# Reading a nanobody interface on a phage portal protein

The target is a phage portal protein from Sulfobacillus, possibly just one domain of it: MEFKDHGLALRPVRIDDGSILYKILAYAHEVYRRCMRGELSYARKMIIGLAEYAVEGWHMEAGRLPEGSKAEGGRTVLDPWQLNMLDAWNPCGDAKAVLGTMTGMVPELSRLNIELSKITGCDPKTETWQRAWELVI

The starting binder is a nanobody: QVQLVETGGGLVQAGGSLRLSCATSGFTVRPLIMGWYRQAPGKERELVASITRRGIIIYADSVKGRFTISRDNAKNTISLEMNSLKPDDTAVYYCNIFQITENAEENWGQGTQVTVSS

Folding the sequences together gives this model.
């Protein structure tokens, strides 16, 4: 499964009173639950969803508008390090490998949670964030 | 203050073994992810192995079956057992931890050189 130019669409994700934070944590829980049940195709789709939240976060961090802005606001304006991260977030393999992919995403998703919270004036809820990840990784 | 101190690096012939150790201290919360990275001259730093609080272990494909990461929570150490070493494993190896406090905090050791001669 490739994340480069292949269909990773920007979705309209609004920053509000923690909704993006809870959506990320909900997807993480679904990755864990689906992996424990052996439902890897679904778990991999949830990994793609987490990657899409990261892309949206990068655009917001750069001051780019969500869906409906200029066309270059999509995936084609990402920096090389961001594209390299997307390439590394490849959820191939068994349940352990899928959970390993999610584990590799945690530092960047955590950095984005904190930076976007600063930008929007929201509480990053870092204790809740840490505790939620402890449940699934 | 968080401190990470690596030991166990050195010069070894191809096919040989080394054990790296990382003494960790100074945490205000227990780390979420701990691991080893390496950087060869002229290359970007890459993950070698990591272990989470729940014991999820990740290995780079290039080291699977040859390297083993472990931790000892009582001694606050993480270790990397490296067997069947190849010249391509030559690099500076860094201990790393990740935790979430008021910030997303990533801490690195000073690094220890591993040189594998052919």
């Amino acid at each position: 499964m490739e994340f480069k130019d292949h269909g990773l669409a920007l979705r309209p994700v609004r920053i509000d009173d923690g909704s993006i934070l809870y959506k990320i944590l909900a997807y993480a829980h679904e990755v864990y639950r689906r992996c424990m049940r052996g439902e890897l195709s679904y778990a991999r789709k949830m990994i793609i969803g987490l990657a899409e939240y990261a892309v949206e976060g990068w655009h917001m961090e750069a001051g780019r508008l969500p869906e409906g802005s200029k066309a270059e606001g999509g995936r084609t304006v990402l920096d090389p390090w961001q594209l390299n991260m997307l390439d590394a977030w490849n959820p191939c393999g068994d349940a352990k490998a899928v959970l390993g992919t999610m584990t590799g995403m945690v530092p960047e998703l955590s950095r984005l949670n904190i930076e976007l919270s600063k930008i929007t004036g929201c509480d990053p809820k870092t204790e809740t964030w840490q505790r939620a990840w402890e449940l699934v990784i | 203050q968080v401190q990470l101190v690596e030991t166990g690096g050195g010069l070894v012939q191809a096919g040989g073994s080394l054990r790296l150790s990382c003494a960790t201290s100074g945490f205000t919360v227990r780390p979420l992810i701990m691991g080893w990275y390496r950087q060869a001259p002229g290359k970007e730093r890459e993950l070698v192995a990591s272990i989470t609080r729940r014991g999820i272990i990740i290995y780079a494909d290039s080291v699977k079956g040859r390297f083993t990461i472990s931790r000892d929570n009582a001694k606050n150490t993480i270790s990397l057992e490296m067997n069947s070493l190849k010249p391509d494993d030559t690099a500076v190896y860094y201990c790393n931890i990740f935790q979430i406090t008021e910030n997303a905090e990533e801490n690195w050791g000073q690094g220890t050189q591993v040189t594998v001669s052919s």

The site is mostly helical and extends to the target's last residue, Ile137. The binder's CDR1 and CDR2 loops gather around this chain end and the target's nearby Thr103, while CDR3 reaches from Pro107 and Ser110 across to Thr126, Trp129 and Gln130.

All structures and binding effects here are computed, not observed. Each candidate carries one binder mutation and is compared with the parent sequence, the best design so far. Numbering is sequential along each chain rather than by an antibody scheme.

## 1. Leucine 32 to lysine

The predicted result of leucine 32 to lysine is a large setback. In CDR1, Leu32 rests against the target's Trp133, Glu134 and Ile137. With lysine, no reliable complex emerges, perhaps because a charge suits this largely nonpolar patch poorly, despite the nearby glutamate.

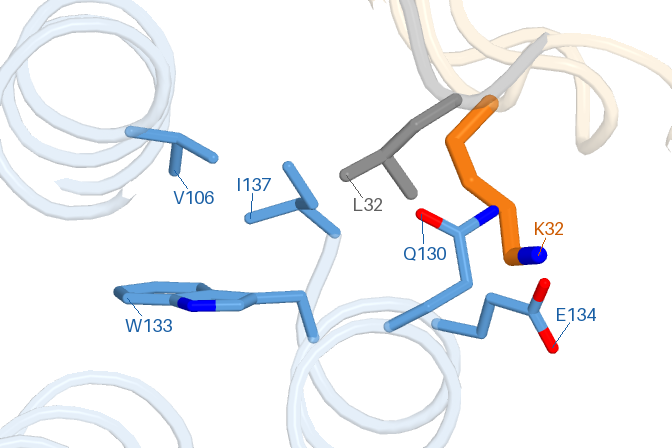
Leucine 32 to lysine, overlaid on the parent's pose, with the old side chain gray, the new one orange and target residues including Trp133, Glu134 and Ile137 blue. Dashes in these pictures mark polar contacts in a single prediction; the discussion ignores those that don't recur across predictions.

## 2. Threonine 101 to serine

Threonine 101 to serine leaves predicted binding about where it was. Either residue hydrogen-bonds to the target's Thr126 through the CDR3 backbone, which plausibly makes threonine's methyl group dispensable. The parent keeps threonine.

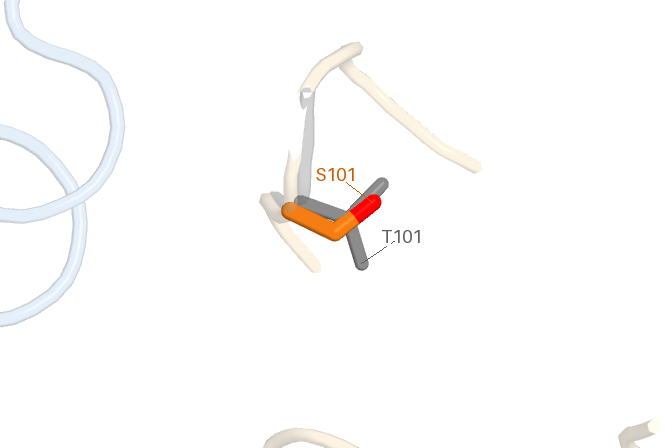
Close-up of threonine 101 to serine.

## 3. Isoleucine 100 to leucine

If the binder takes on isoleucine 100 to leucine, its engagement is expected to be severely impaired. Ile100 in CDR3 nestles among the target's Ser110, Thr126, Trp129 and Gln130, and its backbone hydrogen-bonds to Gln130. Leucine, an isomer branching one carbon farther out, yields no dependable pose, suggesting that shape matters beyond hydrophobicity.

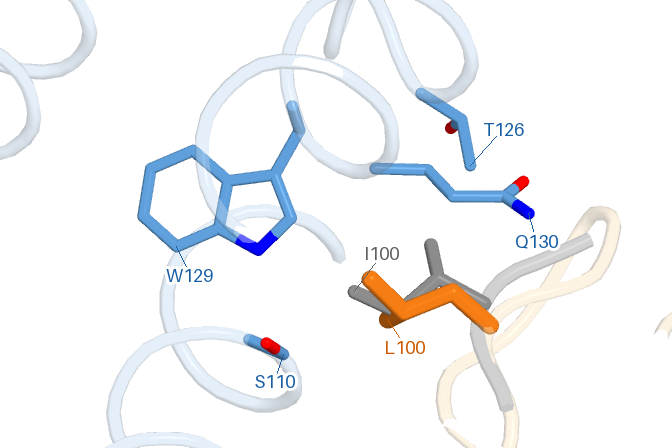
Isoleucine 100 to leucine beside the target's Ser110, Thr126, Trp129 and Gln130.

## 4. Arginine 54 to serine

With arginine 54 to serine, the modelled complex is far looser. Arg54 in CDR2 lies along the target from Glu134 to Ile137, hydrogen-bonding to Tyr32 and the Leu135 backbone, and pairing backbone to backbone with Ile137. Serine probably lacks the reach for this role, and the binder finds no clear placement.

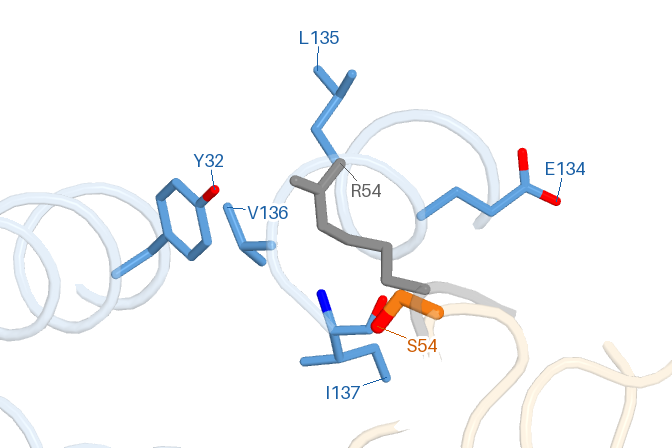
Arginine 54 to serine with the target's Tyr32 and Glu134 through Ile137.

## 5. Threonine 52 to isoleucine

Threonine 52 to isoleucine is a major predicted setback. Thr52 in CDR2 touches the target's Thr103 and Ile137 and hydrogen-bonds to the Ile137 backbone. Isoleucine adds bulk and removes the hydroxyl, and either change could explain why no convincing complex forms.

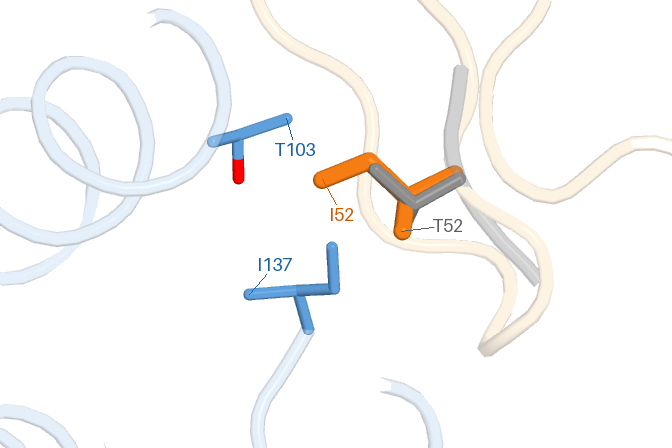
Threonine 52 to isoleucine near the target's Thr103 and Ile137.

## 6. Isoleucine 33 to tyrosine

Isoleucine 33 to tyrosine sharply impairs computed binding. Ile33 in CDR1 fits against the target's Thr103, Val106, Pro107 and Ile137, a mostly nonpolar surface. The tyrosine candidate cannot be placed with confidence, possibly because its ring is too large.

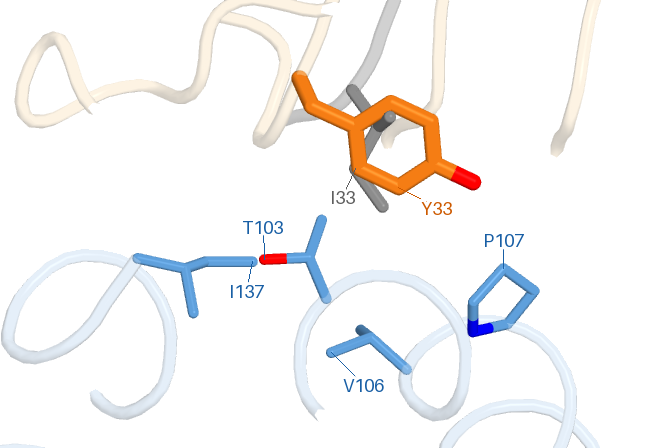
Isoleucine 33 to tyrosine among the target's Thr103, Val106, Pro107 and Ile137.

## 7. Arginine 54 to phenylalanine

Given arginine 54 to phenylalanine, the binder is expected to engage far less well. Phenylalanine offers a broad surface but cannot make arginine's side-chain hydrogen bonds to the target's Tyr32 and Leu135. No trustworthy pose results, so bulk alone seems insufficient.

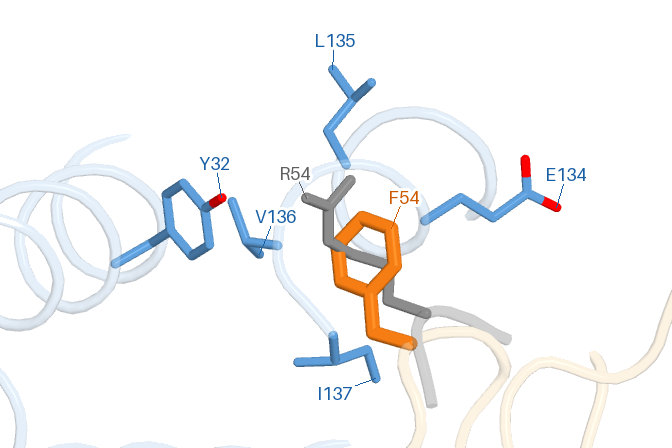
Arginine 54 to phenylalanine with the target's Tyr32 and Glu134 through Ile137.

## 8. Arginine 54 to tyrosine

The complex bearing arginine 54 to tyrosine is predicted to be much looser, and its arrangement is again uncertain. A hydroxyl on a rigid ring apparently cannot replace arginine's flexible, positively charged hydrogen-bond donor at the end of the target's last helix.

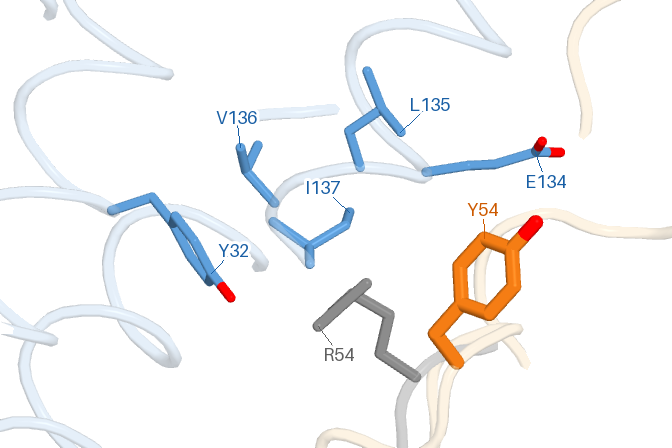
Arginine 54 to tyrosine with the target's Tyr32 and Glu134 through Ile137.

## 9. Valine 29 to threonine

Valine 29 to threonine is predicted to be neutral. Val29 in CDR1 has no consistent target contact, and the similarly shaped threonine only grazes the target's Gln130, seemingly too lightly to matter. Valine stays.

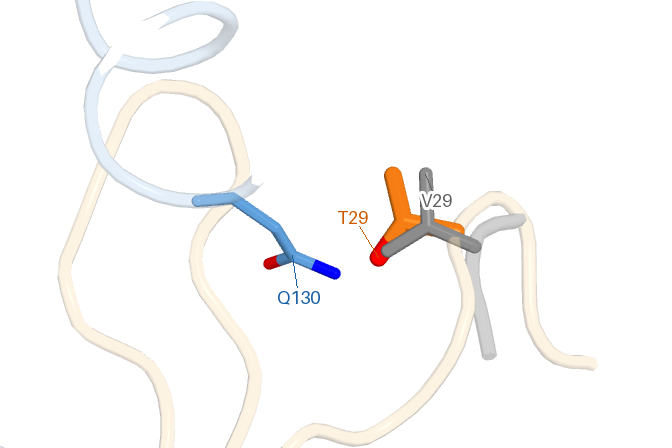
Valine 29 to threonine near the target's Gln130.

## 10. Leucine 32 to phenylalanine

Leucine 32 to phenylalanine greatly weakens predicted binding. No credible pose replaces leucine's fit against the target's Trp133, Glu134 and Ile137. Since both lysine and a nonpolar ring fare badly, this spot probably selects for size and shape as well as chemistry.

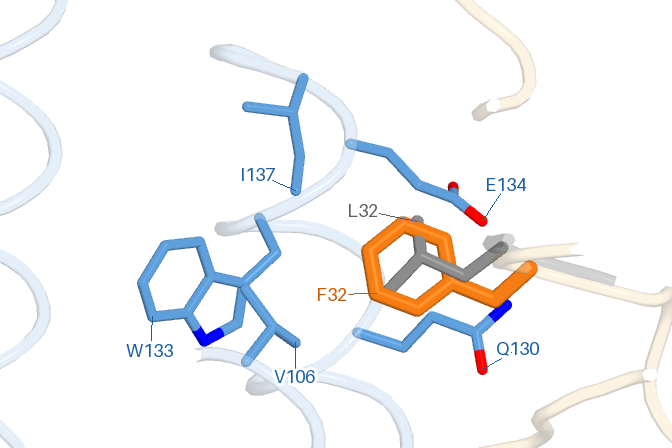
Leucine 32 to phenylalanine beside target residues including Trp133, Glu134 and Ile137.

## 11. Glutamate 102 to aspartate

If the binder adopts glutamate 102 to aspartate, its engagement is expected to be preserved. Both acids only brush the target's Ile114 and Thr126 from CDR3, so shortening the side chain presumably costs little. The mutation is not kept.

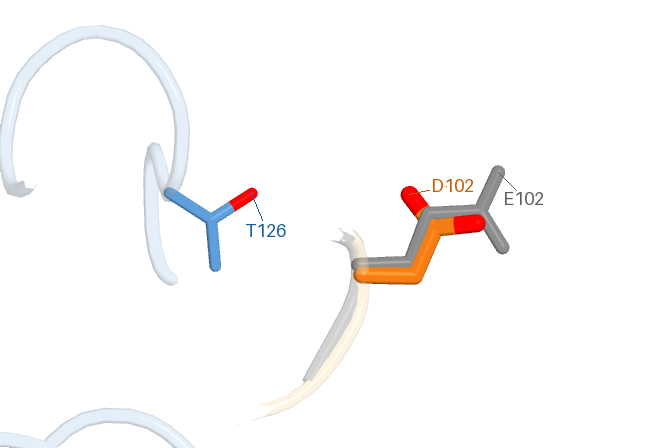
Glutamate 102 to aspartate near the target's Thr126.

## 12. Arginine 30 to glycine

With arginine 30 to glycine, the modelled complex is about as tight as the parent's. Arg30 in CDR1 skims the target's Gln130, whereas glycine hydrogen-bonds to it through the backbone. This arginine's side chain appears to contribute little, though the parent retains it.

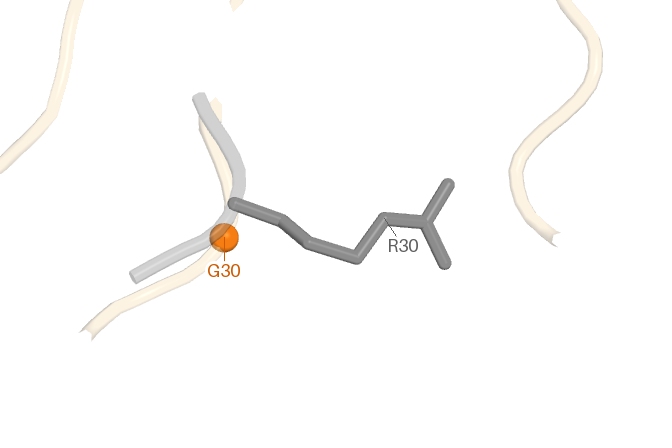
Close-up of arginine 30 to glycine.

## 13. Threonine 52 to serine

Threonine 52 to serine is a predicted improvement and enters the parent sequence. Serine still touches the target's Ile137, but threonine's contact with Thr103 and hydrogen bond to Ile137 are absent from this model. Meanwhile, the binder's Leu32 gains contact with the target's Gln130. A smaller residue may let the loops settle closer, which would also fit isoleucine's poor showing.

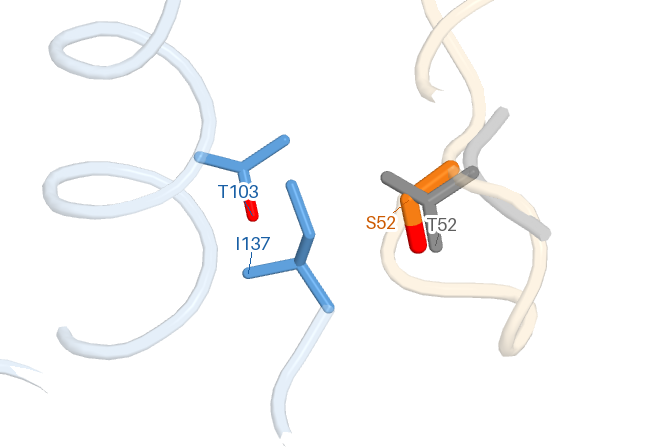
Threonine 52 to serine near the target's Thr103 and Ile137.

## 14. Isoleucine 100 to leucine

On the Ser52 parent, isoleucine 100 to leucine again cuts predicted binding drastically. Isoleucine's fit among the target's Ser110, Thr126, Trp129 and Gln130 gives way to an unresolved pose, strengthening the inference that the branch point matters.

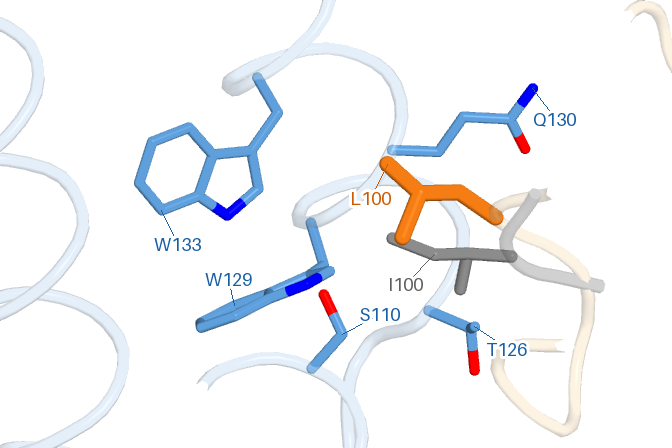
Isoleucine 100 to leucine with the target's Ser110, Thr126, Trp129, Gln130 and Trp133.

## 15. Glutamine 99 to arginine

If the binder takes on glutamine 99 to arginine, its engagement is expected to be enhanced, and this candidate becomes the parent. Both CDR3 residues have only a glancing contact with the target's Gln130, but the binder's Val29 now rests against that residue. The benefit may be indirect, as arginine's own contacts do not explain it.

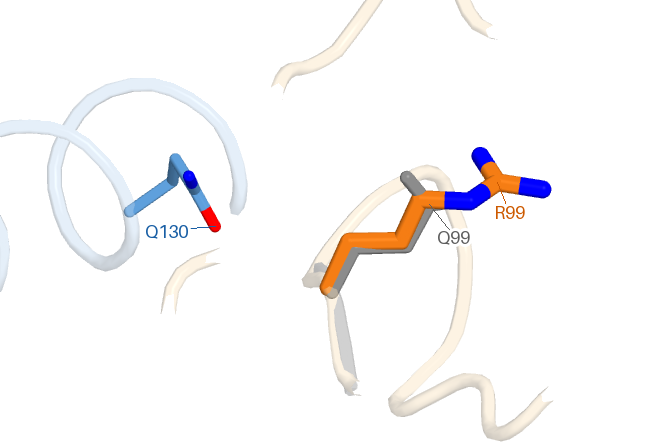
Glutamine 99 to arginine near the target's Gln130.

## 16. Serine 52 to isoleucine

The complex bearing serine 52 to isoleucine is predicted to be far looser. In the current parent, Ser52 touches the target's Ile137 and does hydrogen-bond to its backbone. Isoleucine again leaves the pose undetermined, consistent with a cramped position suited to a small hydroxyl side chain.

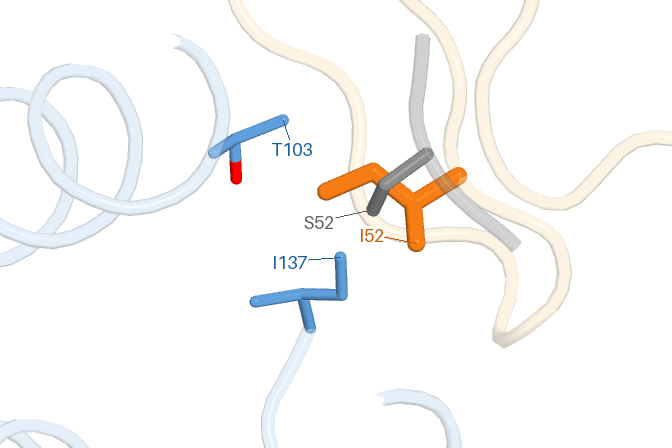
Serine 52 to isoleucine near the target's Thr103 and Ile137.

## 17. Glutamate 106 to methionine

Glutamate 106 to methionine is a predicted improvement and is carried forward. Glu106 in CDR3 has no lasting target contact, whereas methionine leans against the target's Pro107. A flexible, nonpolar side chain plausibly suits the proline ring better than a carboxylate does.

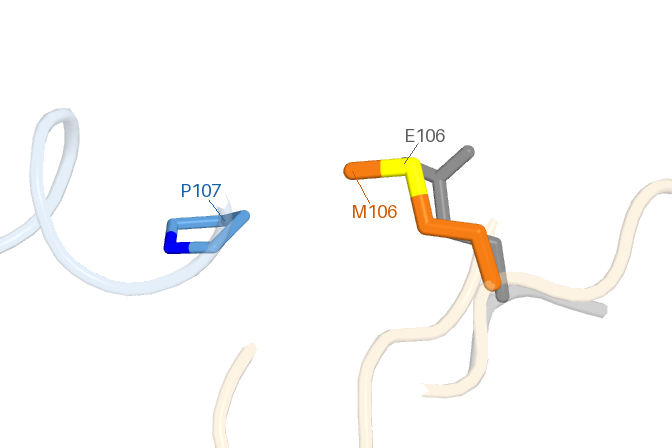
Glutamate 106 to methionine beside the target's Pro107.

## 18. Asparagine 103 to serine

Asparagine 103 to serine hardly moves predicted binding. Both small polar residues make only marginal contact with the target's Ile114, suggesting that this CDR3 position lies at the rim. Asparagine stays.

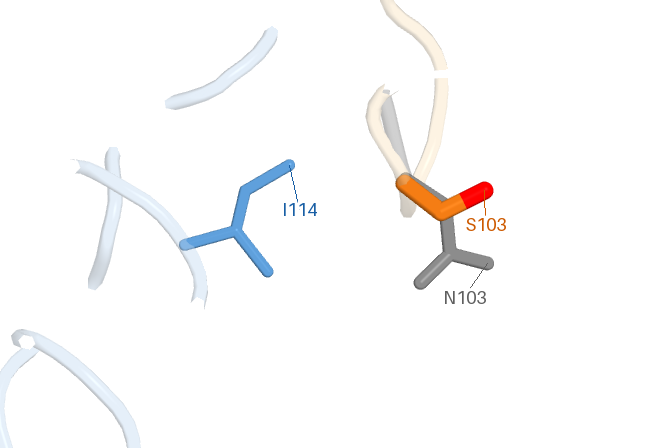
Asparagine 103 to serine near the target's Ile114.

## The resulting design

The best design combines threonine 52 to serine, glutamine 99 to arginine and glutamate 106 to methionine. It has a confidently modelled interface and is predicted to bind far better than the start.

Its sequence is: QVQLVETGGGLVQAGGSLRLSCATSGFTVRPLIMGWYRQAPGKERELVASISRRGIIIYADSVKGRFTISRDNAKNTISLEMNSLKPDDTAVYYCNIFRITENAEMNWGQGTQVTVSS

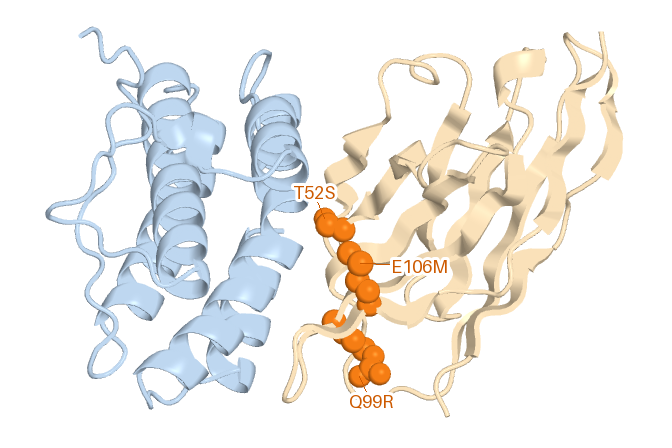
The final complex, with the target pale blue, the binder pale orange and side chains that differ from the start as orange spheres.

## What this target wants

Around the target's chain end, the predictions favor aliphatic Leu32 and Ile33 in the binder, a small Ser52, and Arg54 for its reach and hydrogen bonding. The binder's Arg53 also forms a salt bridge with the target's Glu134, while its Ile56 and Ile58 cover the target's Leu99, Gly100 and Thr103, although these binder positions are untested.

In CDR3, the predictions favor Ile100 against the target's Trp129 and its neighbors, nonpolar Met106 joining the untested Phe98 at the target's Pro107, and Arg99 for less obvious reasons. Binder positions 29, 30 and 101 to 103 tolerate the substitutions tried.

The predictions argue against lysine or phenylalanine at binder position 32, tyrosine at 33, isoleucine at 52, and serine or aromatic rings at 54. At position 100 they disfavor even leucine, so a chemically conservative mutation need not be a safe one.